Sequence edits in a nanobody modelled against an Actinomycetota SET domain

The target is a SET domain from Actinomycetota: MQVGWLTPQAEVRNAGLKGQGVYALARILAGQTVAAFGGHIVTADQLHELPGWQLERSLQVDHQLFLTTTELEDPADFINHSCQANCGFLGSNMLRSMKDIEIGEELSFDYAMSDSAPYDEFECHCGSPICRGQVQADAWKGPELQQQYAGYFSAYLQHQIDDETRHAH

The starting nanobody, numbered sequentially along its chain, is: QVQLVESGGGLVQAGGSLRLSCAASGSIFGIATAGWYRQAPGKQRELVAAIFLRNRYKYADSVKGRFTLSRDNAKNTVYLQMNSLKPEDTAVYYCNVEIRDEYWGQGTQVTVSS

The predicted pose of the binder on its target:
């Protein structure tokens, strides 16, 4: 089973009251791959049968398919959500920097870039001025998010966005 | 094996505040789901607040805006700050932690009088 990967230019840190996070150890230039999520593929039906610790470490990679971790301490799994993310998807299971990330800056992605099923909705405390407050499975449909994250959605979700744009006329 | 020690319960008047603490016997809160459930007499145990991986929070609707869940990984402790308490918050509050298995504390009584 495949463990995920985190760039050696970042590390998992304790963030006190915020819990864990991933922070840059060096300047990361825009466009660099920073993480790859590991694990094995499960279906939507199998996802609901997983132990809670695996369920919460799962990543949607297609409409009915999820990548779920087999490791409690996979460092890629500690990358936090932000409503103003600095990393976005490359393919279905990798993250790349969207901009230069400075030393000490937290790496983040937005769940709206990958989630379309309601398996992992939550209250957001990211602190961004554009924080949505609630992170919901239909967030990817928002035109402002589609503009904000153009080119950084997970491959399956970008395909869905493109299909819906063509059919909406 | 993980052992959980809860503290901070007690009797308080409506409108008051309490802070519950749950300390774990191991260094686990960085990788665990942790939270609080409560059970009032004659009712089922219900989720109050939880912190999931990637700093994701879930709160029962009845406590949003009044209760704040937090953790201190250095002290291996999870806290529940309960403000603006109401008599309907009266219950036994249980700390819950999940890594691979679930672990529960013994419970701490919170009683809110009018």
């Amino acid at each position: 089973m495949q463990v995920g990967w985190l760039t050696p230019q970042a590390e998992v840190r304790n963030a006190g009251l915020k819990g864990q996070g991933v922070y840059a150890l060096a300047r990361i230039l825009a466009g660099q791959t920073v993480a790859a999520f590991g694990g094995h593929i499960v279906t939507a039906d199998q996802l609901h049968e997983l132990p809670g610790w695996q369920l919460e470490r799962s990543l949607q990679v297609d409409h009915q398919l999820f990548l779920t971790t087999t490791e409690l301490e996979d460092p890629a799994d500690f990358i936090n959500h932000s409503c103003q993310a600095n990393c976005g998807f490359l393919g279905s299971n990798m993250l790349r920097s969207m901009k230069d990330i400075e030393i000490g800056e937290e790496l983040s992605f937005d769940y709206a870039m990958s989630d379309s099923a309601p398996y992992d909705e939550f209250e957001c405390h990211c602190g961004s001025p554009i924080c949505r407050g609630q992170v919901q499975a239909d967030a990817w449909k928002g035109p402002e998010l589609q503009q904000q994250y153009a080119g950084y959605f997970s491959a399956y979700l970008q395909h869905q966005i493109d299909d819906e744009t063509r059919h909406a006329h | 094996q993980v052992q959980l020690v809860e503290s901070g319960g007690g009797l308080v008047q409506a409108g008051g505040s309490l802070r519950l603490s749950c300390a774990a016997s191991g260094s686990i809160f960085g990788i665990a789901t942790a939270g609080w459930y409560r059970q009032a007499p004659g009712k089922q145990r219900e989720l109050v607040a939880a912190i999931f991986l990637r700093n994701r929070y879930k709160y029962a609707d009845s406590v949003k805006g009044r209760f704040t869940l937090s953790r201190d990984n250095a002290k291996n402790t999870v806290y529940l700050q309960m403000n603006s308490l109401k008599p309907e918050d009266t219950a036994v509050y249980y700390c819950n932690v999940e890594i691979r298995d679930e672990y529960w504390g013994q419970g701490t009584q919170v009683t809110v009088s009018s």

All structures and binding effects described here are computed estimates that await experimental testing.

The first variant carries L53→E/R56→Y in CDR2, and predicted affinity falls sharply. In the starting design, binder L53 lies against target E56, R57, D77 and F78, while binder R56 forms salt bridges with target E56 and D120. The variant cannot be placed reliably on the target. Adding an acid and removing a base probably suits this acidic surface poorly, though neither edit is tested alone. The starting design remains the incumbent, the best so far and the basis for further edits.

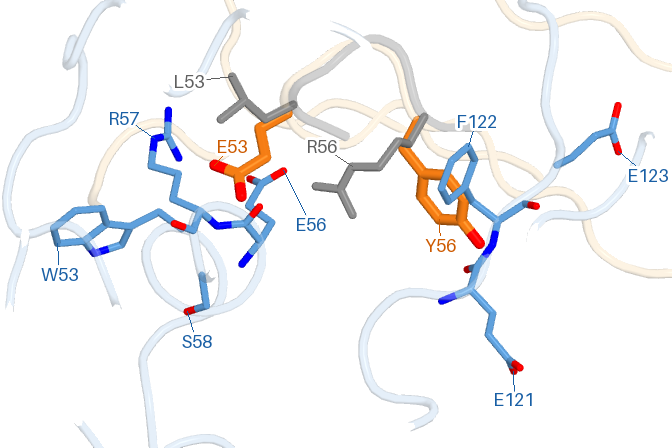
L53→E/R56→Y is laid onto the incumbent's pose, with old side chains gray, new ones orange and target residues, including E56, R57 and F122, blue. Each close-up shows one of several predicted models, with close polar atoms joined by dashes; the text goes by what most predictions agree on, which may be fewer bonds.

With I31→L/N55→D, predicted binding is reduced. Binder I31, in CDR1, touches target E73 and F78 and hydrogen-bonds through its backbone to target R57; binder N55, in CDR2, rests against target K18. An aspartate might be expected to pair with that lysine, but the variant's position is uncertain and the contacts do not explain the loss.

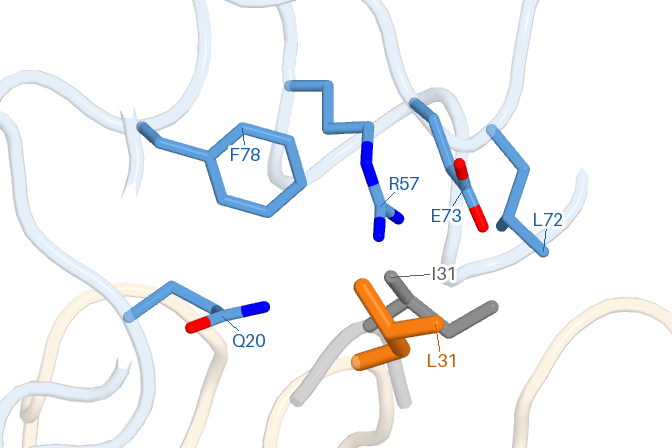
I31→L is shown with target R57, E73 and F78.

The CDR2 edit Y57→R comes out behind in the prediction. Binder Y57 makes a backbone-to-backbone hydrogen bond with target E123 and lies against target H125. Arginine could in principle keep the backbone bond, so the absence of a well-defined complex suggests that the tyrosine side chain matters.

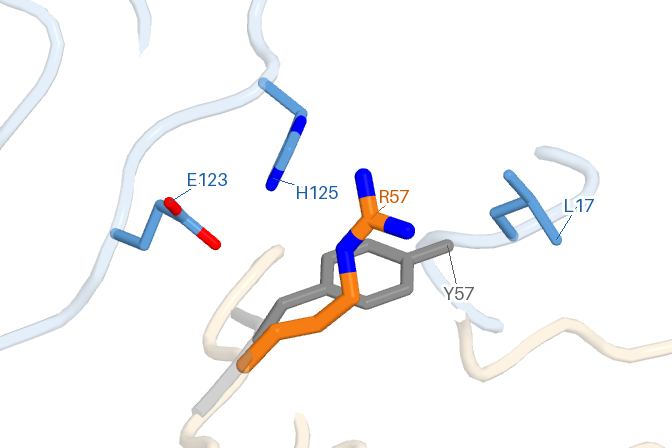
Y57→R is shown with target L17, E123 and H125.

For G30→R/I31→R/R54→A, spanning CDR1 and CDR2, the predicted effect is negative. Binder G30 only grazes target Q20 and F78, but binder R54 forms a salt bridge with target D77 and hydrogen-bonds to its backbone and to target Y111. Alanine can make none of these bonds, and two new arginines may crowd CDR1 near target R57. No dependable pose emerges to distinguish these explanations.

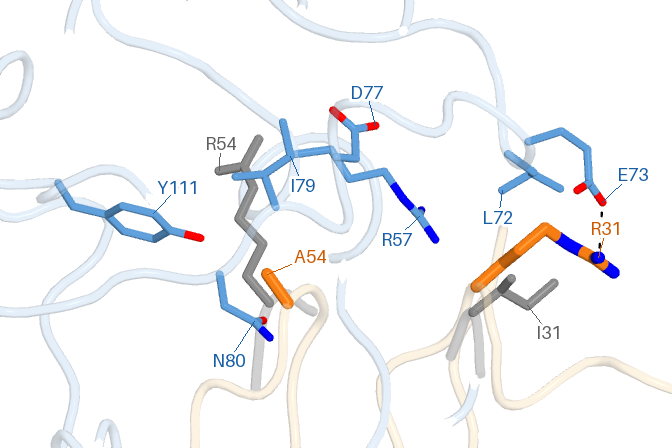
I31→R/R54→A is shown with target R57, E73, D77 and Y111.

Combining Y59→D in CDR2 with R100→Y in CDR3 makes predicted affinity decrease steeply. Binder Y59 contacts target E123, and binder R100 lies against target W53 and L72. An aspartate near target E123 could be repelled, although the variant's placement is unresolved and either edit may be responsible.

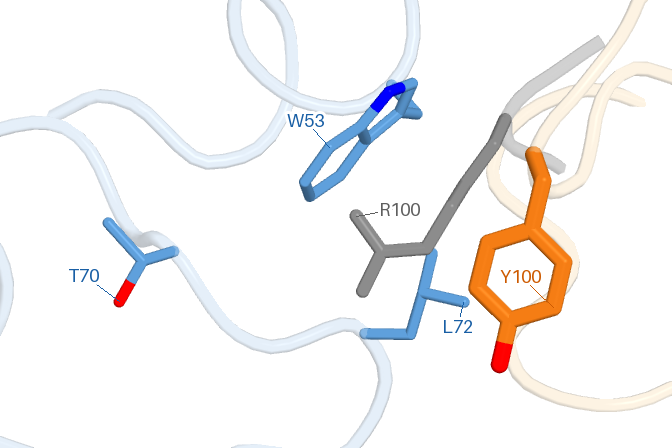
R100→Y is laid onto the incumbent's pose beside target W53, T70 and L72.

The variant G30→F/R54→E/R100→Y comes out behind in the prediction. No clear binding mode is found. Reversing the charge of binder R54 would replace its salt bridge to target D77 with repulsion, a plausible cause that cannot be separated from the two aromatic substitutions.

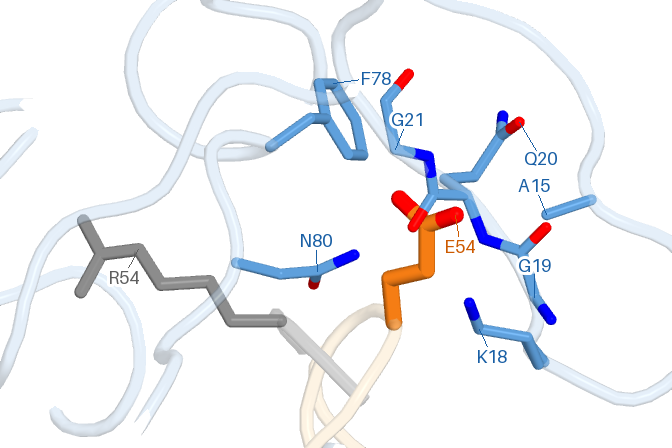
R54→E is laid onto the incumbent's pose with target K18, Q20, F78 and N80.

With I99→T in CDR3, predicted affinity rises, and this variant becomes the incumbent. Threonine is smaller and more polar than isoleucine but similarly branched, and it keeps the contact with target L72. Elsewhere, binder R54 and R71 gain hydrogen bonds to the backbones of target I79 and K18, respectively, while binder N73 loses its bond to target N14. The gain may reflect these distant adjustments, since the local contact does not explain it.

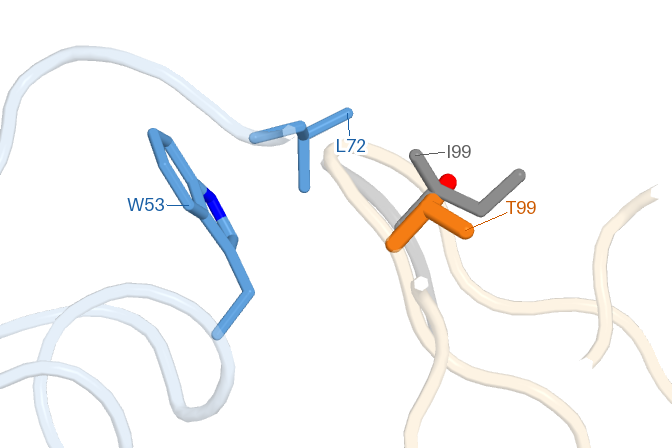
I99→T is shown with target W53 and L72.

When Y57→R is made on the new incumbent, predicted binding is greatly reduced. The tyrosine still meets target E123 and H125 in this background, and its replacement again leaves the complex ill-defined. A flexible cation seems a poor substitute for the ring, even with an acid nearby.

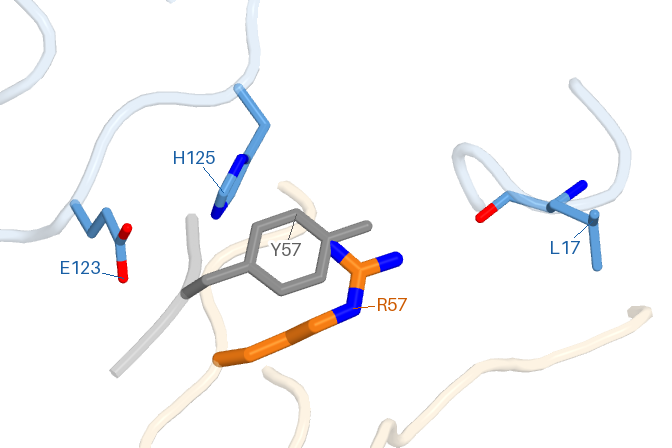
Y57→R is shown in the T99 background with target L17, E123 and H125.

For Y57→H, the predicted effect is strongly negative. Histidine retains an aromatic ring but yields no trustworthy pose. Packing against target H125 may require the larger ring of tyrosine.

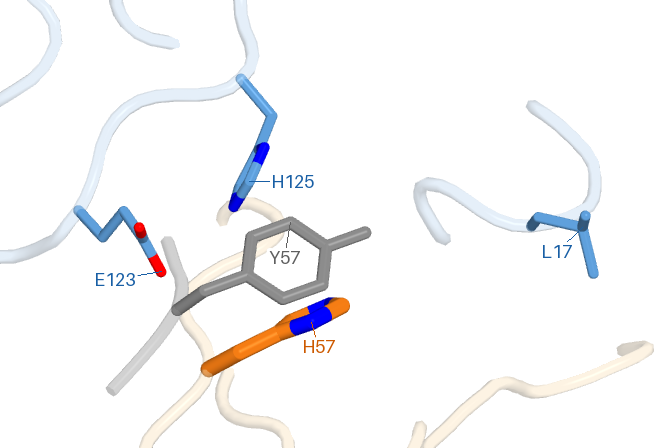
Y57→H is shown with target L17, E123 and H125.

The variant F29→T/I31→P/Y57→L comes out far behind in the prediction, and its placement is uncertain. Binder F29 has no persistent target contact in the incumbent. Proline at 31 could distort the backbone that bonds to target R57, and leucine at binder position 57 removes the ring beside target H125. The result fits the other tyrosine replacements without isolating a cause.

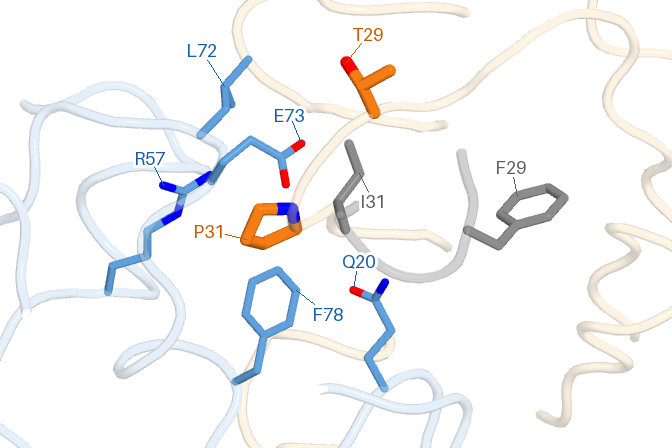
F29→T/I31→P is shown with target Q20, R57, E73 and F78.

With T33→D in CDR1, predicted binding is improved, and the edit joins T99 in the incumbent. Threonine hydrogen-bonds to target E56, whereas aspartate merely lies against it. Binder K58 gains a salt bridge to target E56 and binder L53 loses its backbone bond to that residue; binder R56 gains packing against target D120 but loses its bond to target Y111. Adjacent acids are not normally favorable, so the benefit probably arises from the surrounding rearrangement.

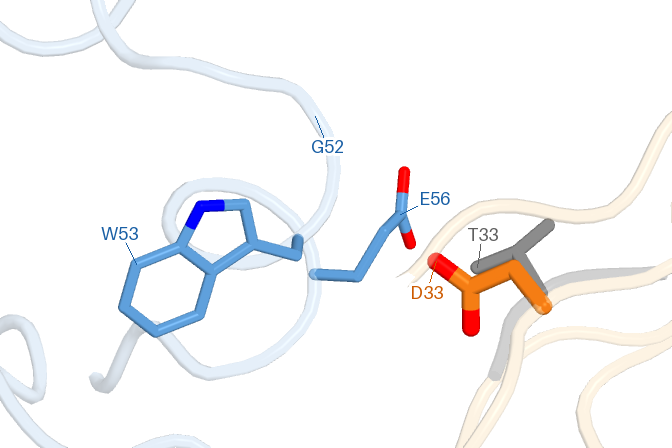
T33→D is shown with target G52, W53 and E56.

Next comes D33→K/F52→Y/T99→I, for which predicted affinity increases; all three edits are carried forward. Binder K33 has no lasting target contact, Y52 in CDR2 meets target E56 as phenylalanine did, and the restored I99 still touches target L72. The nanobody shifts, bringing binder A24 against target L17 and binder I28 against target G16, with a backbone bond from I28 to target N14. Binder I31 gives up its contacts with target R57, L72 and E73. Because two previously favorable edits are replaced, the gain may belong to the new pose, and no single edit can be credited.

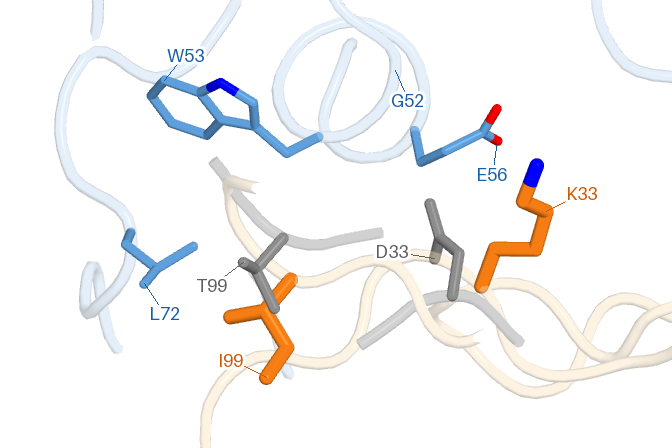
D33→K/T99→I is shown with target G52, W53, E56 and L72.

The CDR1 variant F29→S/A32→S comes out ahead in the prediction and becomes the incumbent. In the shifted pose, binder F29 lies against target N14, E73 and F78; serine instead hydrogen-bonds to N14 and E73. Binder A32 touches target W53 and E56; serine keeps the W53 contact and bonds to target R57. Binder R54 and R71 also gain bonds to the backbones of target S58 and L17, while binder I28 and R56 lose theirs to target N14 and Y111. Small hydroxyl side chains appear to suit this polar patch, though their separate contributions are unknown.

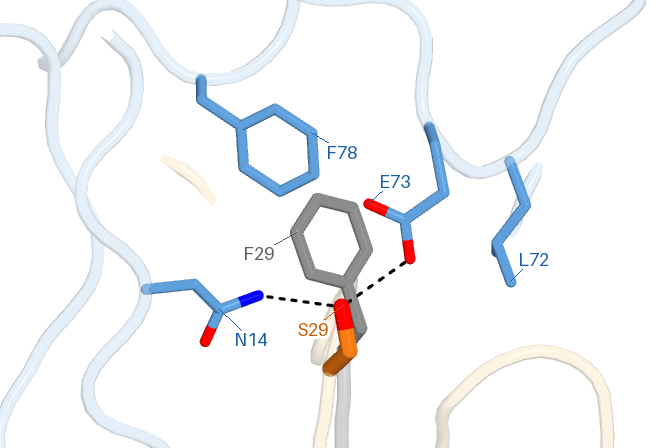
F29→S is shown with target N14, E73 and F78.

With S32→R, predicted affinity falls markedly. The arginine forms a salt bridge with target E73, bonds to the backbone of target L72 and contacts target F78, but it also brings positive charge close to target R57, the serine's former partner. Binder S29 loses both its hydrogen bonds, and binder G30 trades a backbone bond to target R57 for one to target N14. Repulsion and disruption of the loop's bonding probably outweigh the new contacts.

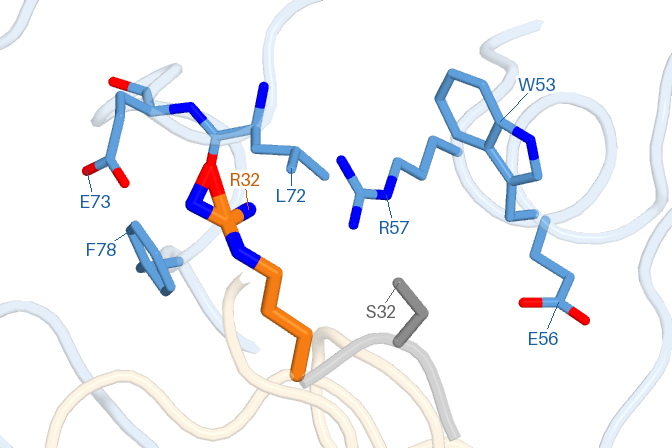
S32→R is shown with target W53, R57, L72 and E73.

The edit Y59→Q leaves predicted binding essentially unchanged, and the incumbent is retained. Glutamine hydrogen-bonds to target E123 where tyrosine packed against it, while binder A24 and R71 lose their contacts with target L17. These changes may roughly cancel.

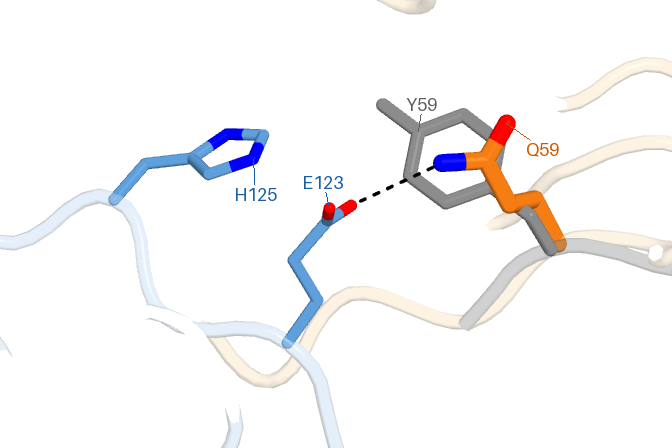
Y59→Q is shown with target E123 and H125.

The best design overall carries F29→S/A32→S/T33→K/F52→Y relative to the start, comes out far ahead of it in the prediction and has a confidently modelled interface: QVQLVESGGGLVQAGGSLRLSCAASGSISGISKAGWYRQAPGKQRELVAAIYLRNRYKYADSVKGRFTLSRDNAKNTVYLQMNSLKPEDTAVYYCNVEIRDEYWGQGTQVTVSS

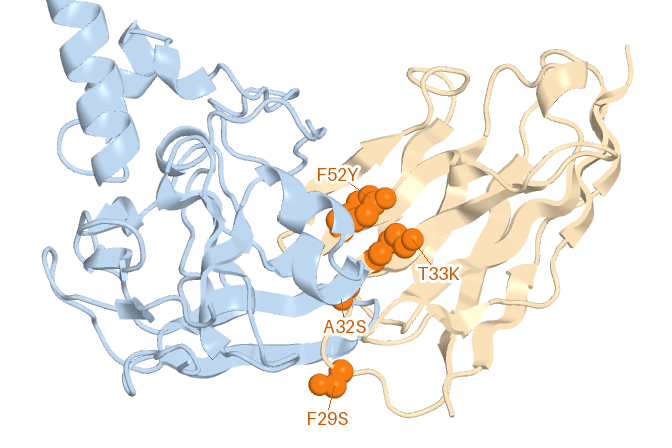
The final complex is shown with the target pale blue, the binder pale orange and the side chains that differ from the start as orange spheres.

The predictions favor a binder whose CDR2 offers positive charges to the target's acids: binder R54, R56 and K58 pair with target D77, E56 and D120, respectively. Alongside them, the hydrophobic binder L53 lies against target F78, and the ring of binder Y57 meets target H125. In CDR1, they favor small polar side chains at 29 and 32 that bond to target N14, E73 and R57. Binder I31 and framework residues A24, R71, N76 and V78 gather around target L17, while CDR3 covers target W53 and L72. Binder positions 33 and 99 show no simple preference, and 59 accepts tyrosine or glutamine. The predictions argue against replacing binder Y57 or placing arginine at 32 and, on the weaker evidence of combined edits, against changing binder I31, removing R54 or R56, or introducing acids at 53 or 59.